# Designing a minibinder for a Streptomyces carrier domain

The target is a carrier domain-containing protein from Streptomyces, and the sequence used here may be just one domain of it. The binder is a helical minibinder of 90 residues. All structures and changes in binding described here come from computation, not experiment.

Target sequence: MNTESVVNGNELEIAAMLEAAISADLELPDGQRVDWHMTFVELGLDSAAVVAVSGVAGERLGLEVPPEWLFDHPTIHDLARFLARKTSPEDDRV

Starting binder: SLYERAVRVVARLDLTREERALLRAPGREFDVILEMVRERLGLSEERAIRRIRRSYERVRARVRHPEARRFLEEIFEETVRRVREEVARQ

Here is the predicted structure of the unmutated complex.
């Protein structure tokens, strides 16, 4: 019930989740796409939106997503790639 | 930087996790906006100020701690002044 929204580490799935969260916060019309390579600032996300999107991402992925990460990885593409690495099985890297 | 100031305020005050994020985010955002204006990256004075004000108003509405609210007002006013000064210099 409470954690079914956890997204696997697949980069495309995470990018789609981020796009959905941003679209919801900006109240974009259904069917309007969000450019995955435009920065969040250029997309029009203000600080309240950044906090909201980072919260959604954290809940869906089951990890803490500080709002700073949306500035460190400032596009959907960059952030999804970073988050996919954060959710990858660690034993593949040891 | 405005972000470093936000981090110091967050470390000093007894804030909720949400309030800490609501202070750190505008510190980062306003630093980015000031850089965009300085580097002439397609952000006009009017659009920069409108963005800063919207962000400030939305964040402040969700922060209750009086000193945190004063900090947000302070960085809002400072950022607006610095945008105007930078555009005038260009």
């Amino acid at each position: 019930m409470n954690t079914e929204s956890v997204v696997n580490g697949n980069e495309l799935e995470i990018a789609a989740m981020l796009e959905a969260a941003i679209s919801a916060d900006l109240e974009l019309p259904d069917g309007q796409r969000v450019d995955w390579h435009m920065t969040f600032v250029e997309l029009g996300l203000d600080s309240a939106a950044v906090v909201a999107v980072s919260g959604v991402a954290g809940e869906r992925l089951g990890l803490e997503v500080p709002p700073e990460w949306l500035f460190d990885h400032p596009t959907i593409h960059d952030l999804a790639r970073f988050l996919a690495r954060k959710t990858s099985p660690e034993d593949d890297r040891v | 930087s405005l972000y470093e100031r936000a981090v110091r305020v967050v470390a000093r005050l007894d804030l909720t996790r949400e309030e800490r994020a609501l202070l750190r985010a505008p510190g980062r955002e306003f630093d980015v906006i000031l850089e965009m204006v300085r580097e002439r990256l397609g952000l006009s004075e009017e659009r920069a100020i409108r963005r800063i004000r919207r962000s400030y108003e939305r964040v402040r509405a969700r922060v209750r701690h009086p000193e945190a609210r004063r900090f947000l007002e302070e960085i809002f006013e400072e950022t607006v002044r610095r945008v105007r000064e930078e555009v005038a210099r260009q």

The site centers on target D46, S47 and A48, where a loop runs into a helix. Around them lie the target's hydrophobic V41, V51, P67 and F71 and its acidic E68 and D72. The binder meets this surface mainly with helices 2 and 3, while helix 1 contributes Y3.

Each mutant is compared with the parent sequence, the best design up to that point. Target residues are always labeled as such, and all others belong to the binder.

## 1. A25E

A25E is a much poorer predicted binder than the parent sequence. A25, in helix 2, lies against target S47 and P67 and hydrogen bonds to S47 through backbone. With glutamate there, the model finds no reliable binding arrangement. A pocket that accommodates a methyl group probably lacks room for a longer, charged side chain.

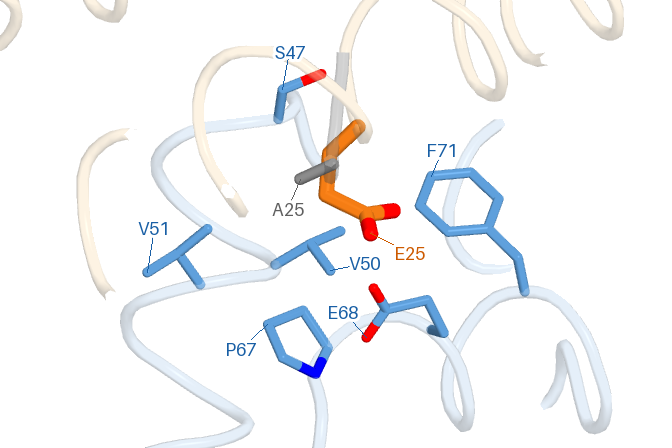
A25E beside target S47, P67 and F71, with the old side chain in gray, the new one in orange and target residues in blue. Throughout, dashed lines are the polar contacts of just the one model drawn; a bond that most other predictions lack is treated as absent in the text.

## 2. A25R + V32D

The mutant A25R + V32D ranks far lower, and its placement on the target is uncertain. Arginine brings considerable bulk to the spot beside target S47 and P67. Aspartate puts a charge where V32, also in helix 2, grazes the hydrophobic target V41 and F71. Either edit could be responsible, although glutamate and arginine both faring badly at 25 points to size more than the sign of the charge.

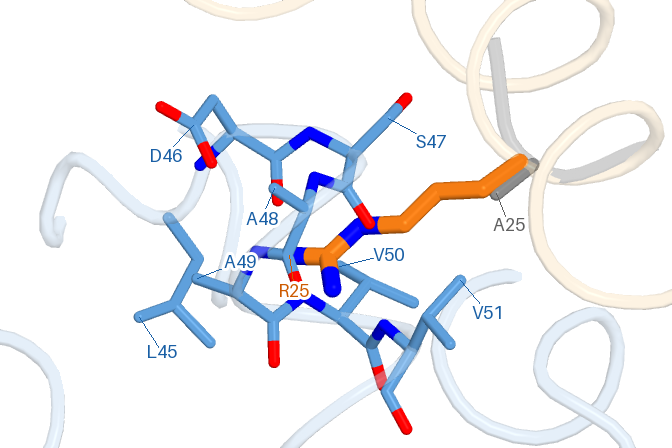
A25R overlaid on the parent's pose, near target S47, A48 and V51.

## 3. R24I + E29D

R24I + E29D is predicted to be strongly deleterious. In the parent's helix 2, R24 forms a salt bridge with target E68, while E29 hydrogen bonds to the side chain and backbone of target S47 and rests against target D46 and F71. The mutant does not dock convincingly. Isoleucine cannot form the salt bridge and aspartate may be too short to reach the serine, but their effects cannot be separated.

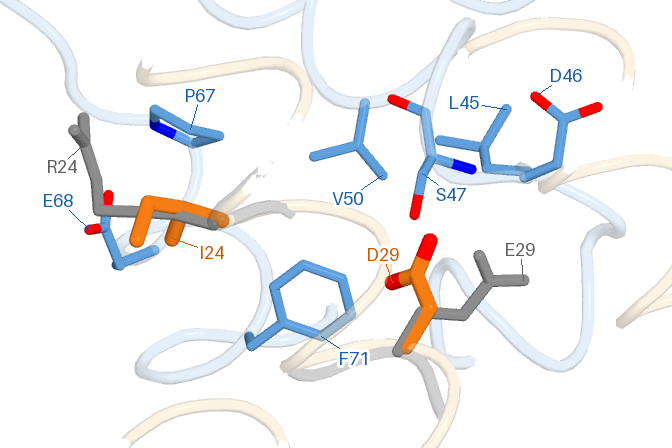
R24I + E29D overlaid on the parent's pose, with target S47, E68 and F71.

## 4. L22Q + R54Y

With L22Q + R54Y, the design drops far down the ranking. L22 in helix 2 normally covers target V51, and R54 in helix 3 pairs with target D46. The edits make a hydrophobic contact polar and remove a complementary charge. Either change might explain why no dependable complex emerges.

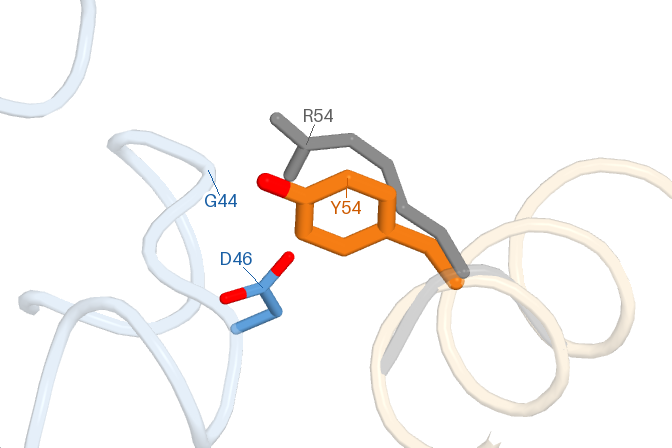
R54Y overlaid on the parent's pose, near target G44 and D46.

## 5. E29S + R62Y

E29S + R62Y gives a far poorer predicted binder, with no well-defined pose. Serine has neither the reach nor the charge that E29 brings to target S47. R62, in helix 3, only brushes target A48 and V51. The loss of glutamate is therefore the likelier cause, though an intruding tyrosine ring cannot be excluded.

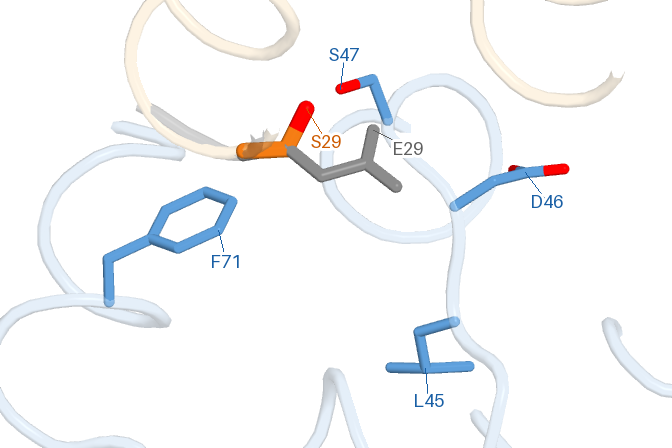
E29S overlaid on the parent's pose, beside target D46, S47 and F71.

## 6. Y3K + E29D

Y3K + E29D ranks much lower than the parent sequence. Y3 lies against target E68 and hydrogen bonds to it. Lysine could in principle pair with that acid, yet the model cannot settle on a complex. As in mutant 3, shortening E29 may pull its carboxylate away from target S47, but a second edit again clouds the interpretation.

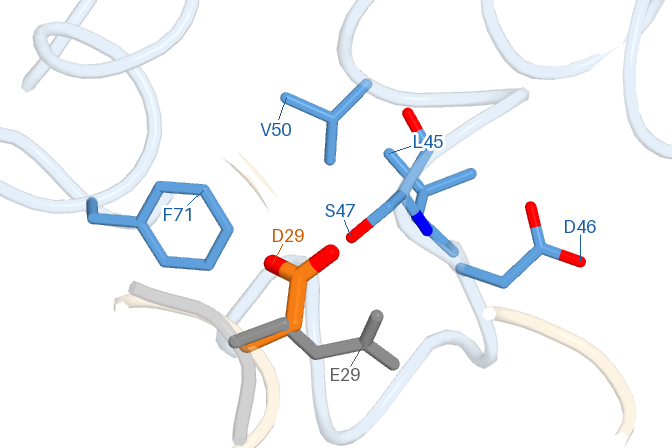
E29D overlaid on the parent's pose, near target L45, D46 and S47.

## 7. R24M + R58Y

The prediction for R24M + R58Y is strongly deleterious. R58, in helix 3, lies along target D46 and A48 and forms a salt bridge with D46, much as R24 does with target E68. Both replacements are large but uncharged, and the mutant has no trustworthy pose. Bulk alone appears to be a poor substitute for positive charge against this acidic surface.

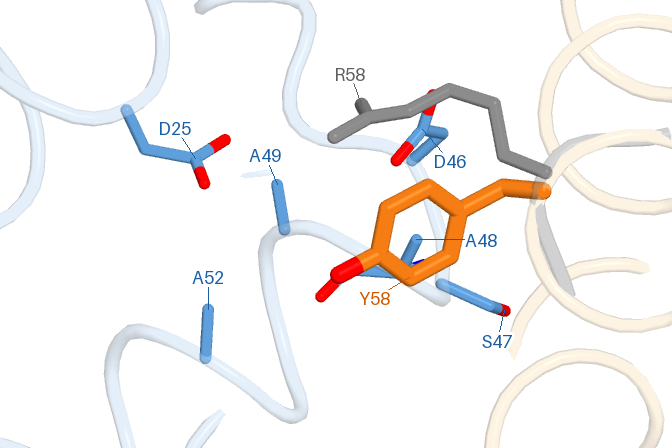
R58Y overlaid on the parent's pose, with target D25, D46 and A48.

## 8. S55T

S55T makes a much poorer predicted binder. S55, in helix 3, hydrogen bonds to the backbone of target S47. Threonine keeps the hydroxyl, but the binder adopts a different pose in which residue 55 has no consistent contact with the target. The added methyl group may crowd the original site or turn the hydroxyl away.

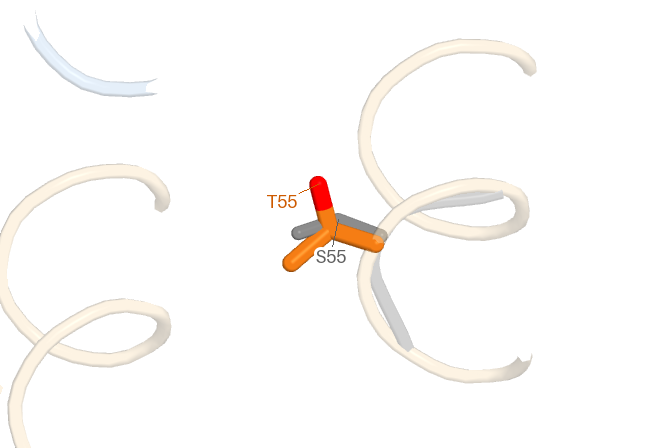
S55T with the old binder overlaid on the new pose, and no target residue close enough to be drawn.

## 9. A25Q + M36K

A25Q + M36K ranks far below the parent sequence and yields no credible complex. Glutamine is neutral, but still much larger than the alanine beside target S47 and P67. Lysine adds charge where M36, in helix 2, covers target V41. Crowding at 25 would fit the earlier mutants, so the cost of M36K itself remains unknown.

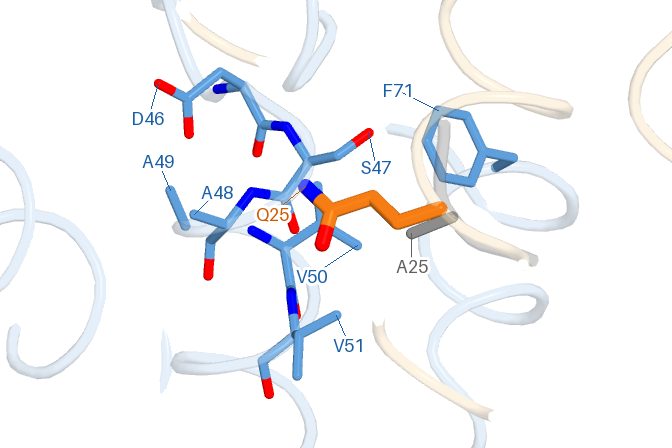
A25Q overlaid on the parent's pose, near target S47, V50 and F71.

## 10. L41R

L41R is predicted to be beneficial. L41 sits in a binder loop and makes no lasting contact with the target, whereas arginine reaches target E42 and forms a salt bridge. The gain plausibly comes from adding a complementary charge at the rim without disturbing the center. This mutant becomes the parent sequence.

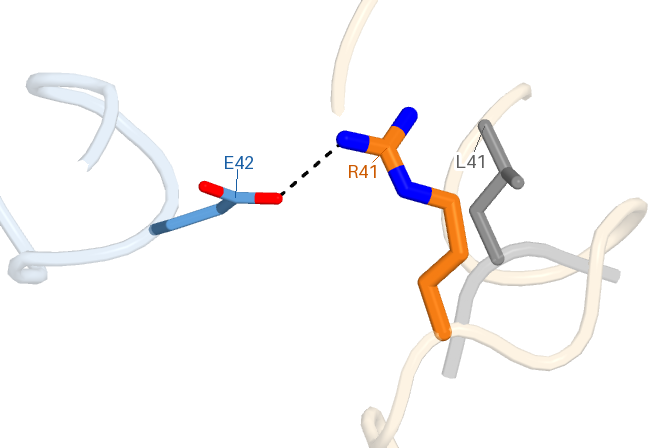
L41R and target E42.

## 11. E29I + V59F

Adding E29I + V59F produces a far poorer predicted binder. Isoleucine cannot reproduce the hydrogen bonds from E29 to target S47. Phenylalanine demands more space than V59, which sits against target S47 and A48 from helix 3. Both edits affect the surroundings of the same serine, and either could account for the unresolved pose.

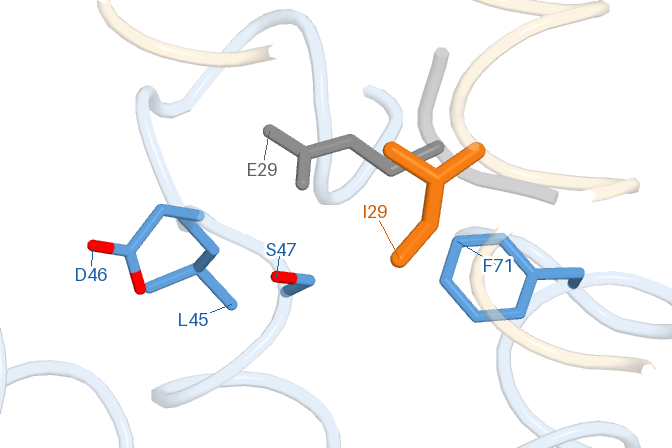
E29I beside target D46, S47 and F71.

## 12. Y3V

Y3V on its own is predicted to be highly deleterious. Tyrosine offers target E68 both a ring to lie against and a hydrogen bond, while valine has no persistent target contact. Helix 1 therefore seems to matter more than its small footprint suggests, probably because tyrosine combines reach with a polar tip.

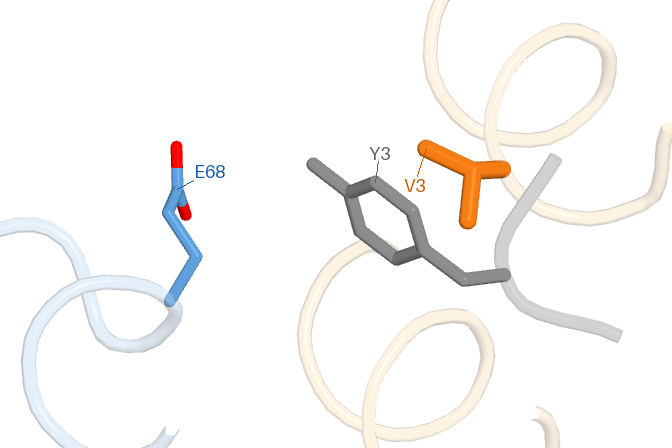
Y3V and target E68.

## 13. P26I + V32L

P26I + V32L ranks higher than the parent sequence. I26, in helix 2, keeps proline's contact with target S47 and adds a backbone hydrogen bond to it. L32 rests on target V41, as valine does in the parent. Elsewhere, R51 gains a hydrogen bond to the backbone of target L45, and V59 loses touch with target S47 and A48.

Replacing proline frees a backbone NH, and leucine may fit the hydrophobic patch better, but neither edit is tested alone. Both join L41R in the parent sequence.

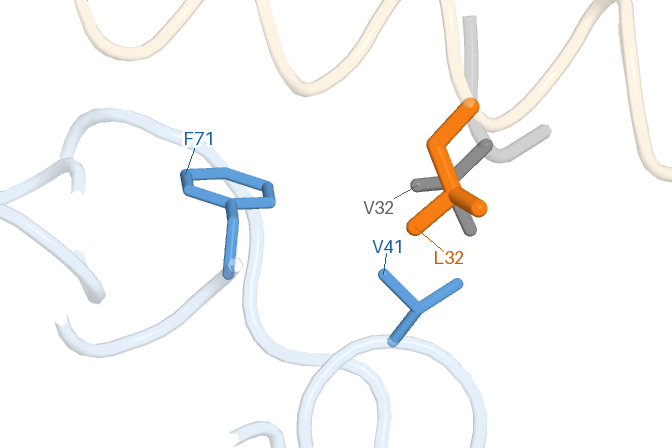
V32L beside target V41 and F71.

## 14. A21N

A21N is predicted to be neutral. Asparagine sits against target V51 and P67 just as alanine does, with no new hydrogen bond. This helix 2 position apparently has room for a somewhat larger, polar side chain but gains nothing from it. The parent sequence keeps A21.

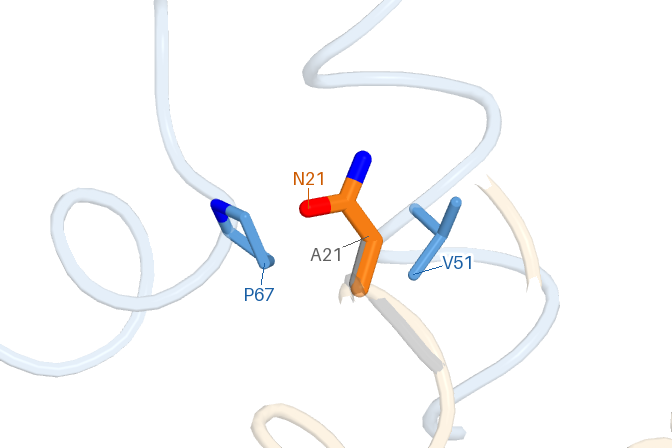
A21N next to target V51 and P67.

## 15. L22M

The L22M mutant ranks about level with the parent sequence. Methionine preserves leucine's contact with target V51 and also reaches target A48. A hydrophobic side chain of similar size seems sufficient here, and the extra contact brings no evident gain. L22 stays.

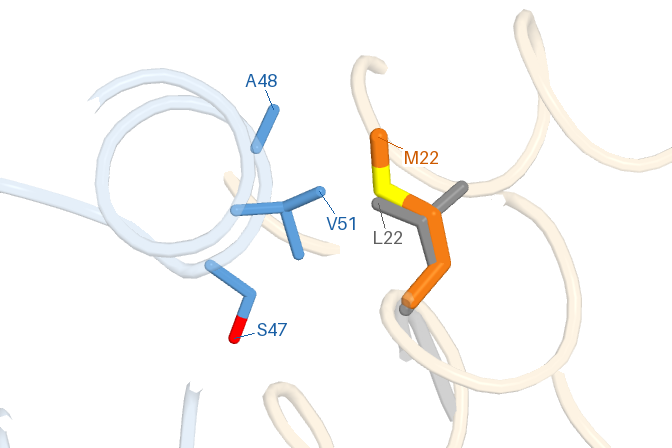
L22M near target S47, A48 and V51.

## 16. A25V + R58Y

A25V + R58Y is a much poorer predicted binder. V25 touches target S47, P67 and F71 but lacks alanine's backbone hydrogen bond to S47. Y58 lies on target A48 and V51, giving up the salt bridge with target D46. Y3 also separates from target E68, and A21 from target V51.

Contacts gained between L32 and target F71, and between R41 and target E42, do not compensate. Valine may wedge the helix out of place, though the lost charge at 58 could matter as much.

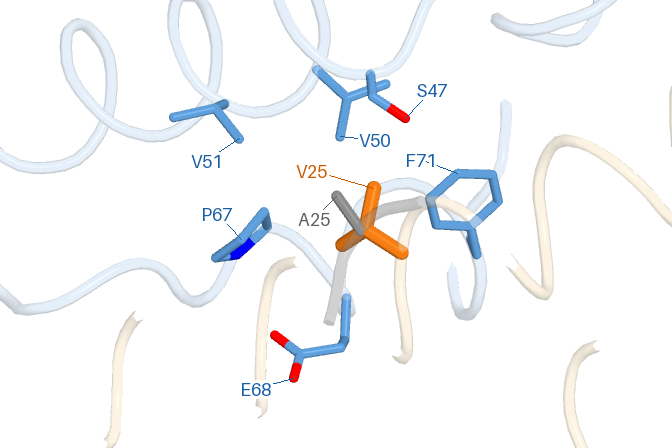
A25V among target S47, P67 and F71.

## 17. L32Q + R51T

L32Q + R51T ranks lower than the parent sequence. Q32 still touches target V41, though with a more polar side chain. R51, in helix 3, lies over target V41 and G44 and hydrogen bonds to the backbone of target V41 and L45; threonine keeps none of this. A25 also stops packing against target S47, while binder R47 gains a hydrogen bond to the backbone of target E42. Losing arginine's hold on the target loop is the more obvious explanation, but L32Q may contribute.

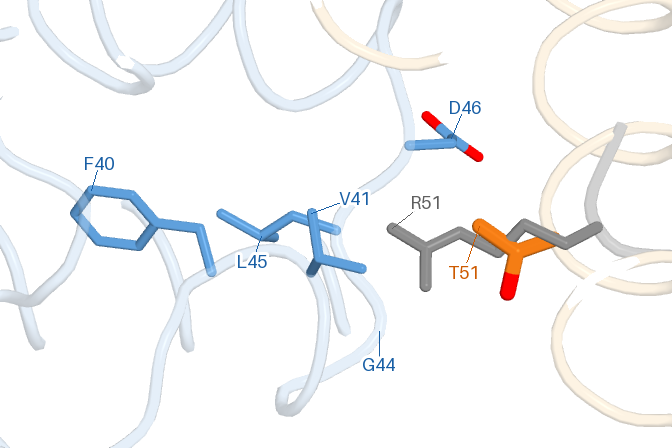
R51T near target V41, G44 and L45.

## 18. R58K

R58K leaves the ranking essentially unchanged. Lysine retains the salt bridge with target D46 and the packing against target D46 and A48. Alongside the tyrosine mutants, this suggests that a long, positive side chain is what counts, whether arginine or lysine. The parent sequence retains R58.

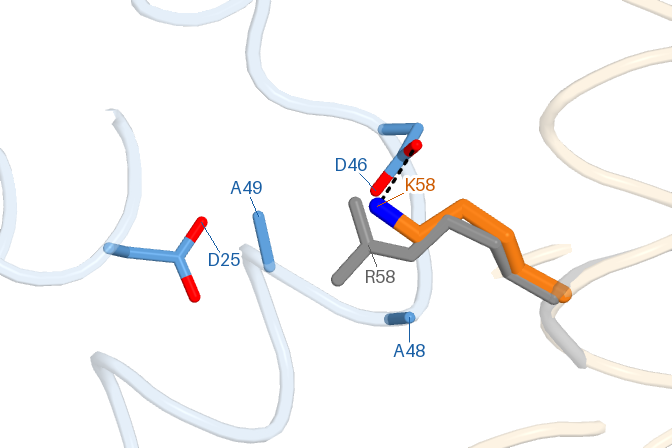
R58K with target D25, D46 and A48.

## 19. L22V + A25D

L22V + A25D is predicted to be severely deleterious, and the binder's position is again uncertain. Valine shortens the side chain covering target V51, while aspartate adds size and charge beside target S47 and P67. The latter fits the pattern at 25, although L22V is never tested alone.

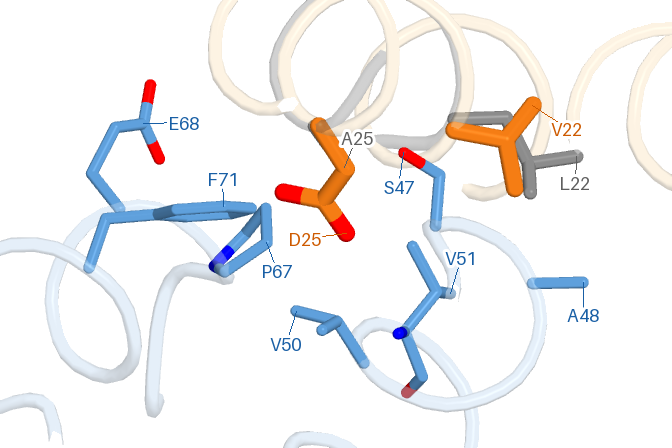
L22V + A25D overlaid on the parent's pose, with target S47, V51 and P67.

## The best design and what the target wants

The best design carries P26I + V32L + L41R. It ranks far higher than the starting binder, and its interface is predicted with confidence.

Final sequence: SLYERAVRVVARLDLTREERALLRAIGREFDLILEMVRERRGLSEERAIRRIRRSYERVRARVRHPEARRFLEEIFEETVRRVREEVARQ

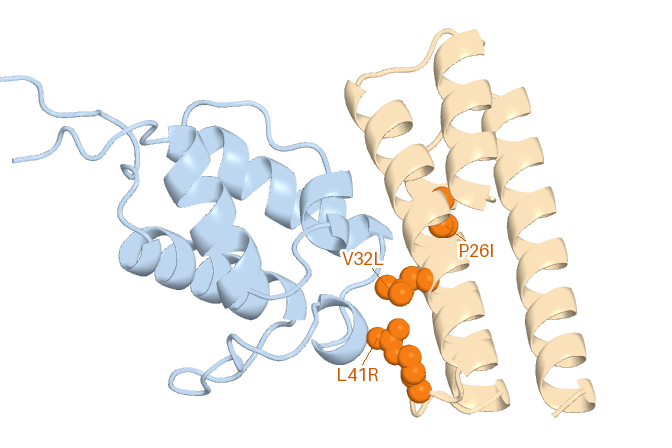
The whole final complex, with the target in pale blue, the binder in pale orange and side chains that differ from the start as orange spheres.

The predictions favor a close, hydrogen-bonded fit around target S47, with alanine at 25, glutamate at 29 and serine at 55. Single edits support A25 and S55, while the evidence for E29 comes entirely from double mutants. Isoleucine at 26, favored together with leucine at 32, adds a backbone hydrogen bond to the same target residue.

Around this center, the modeled interface meets acids with long, positive side chains: R54 and arginine or lysine at 58 for target D46, R24 for target E68, and R28 for target D72. Y3 also holds target E68, and R51 grips the backbone of target V41 and L45. Arginine at 41 is predicted to help, although its salt bridge with target E42 is not a steady feature of the final model. Hydrophobic cover comes from leucine or methionine at 22 on target V51, and from L32 and M36 on target V41. Position 21 accepts alanine or asparagine.

The predictions argue against enlarging A25 or S55 and against trading Y3 for a short hydrophobic residue. With less certainty, because those edits come in pairs, they also disfavor replacing E29, removing the interface's positive charges, and putting polar residues at 22, 32 or 36.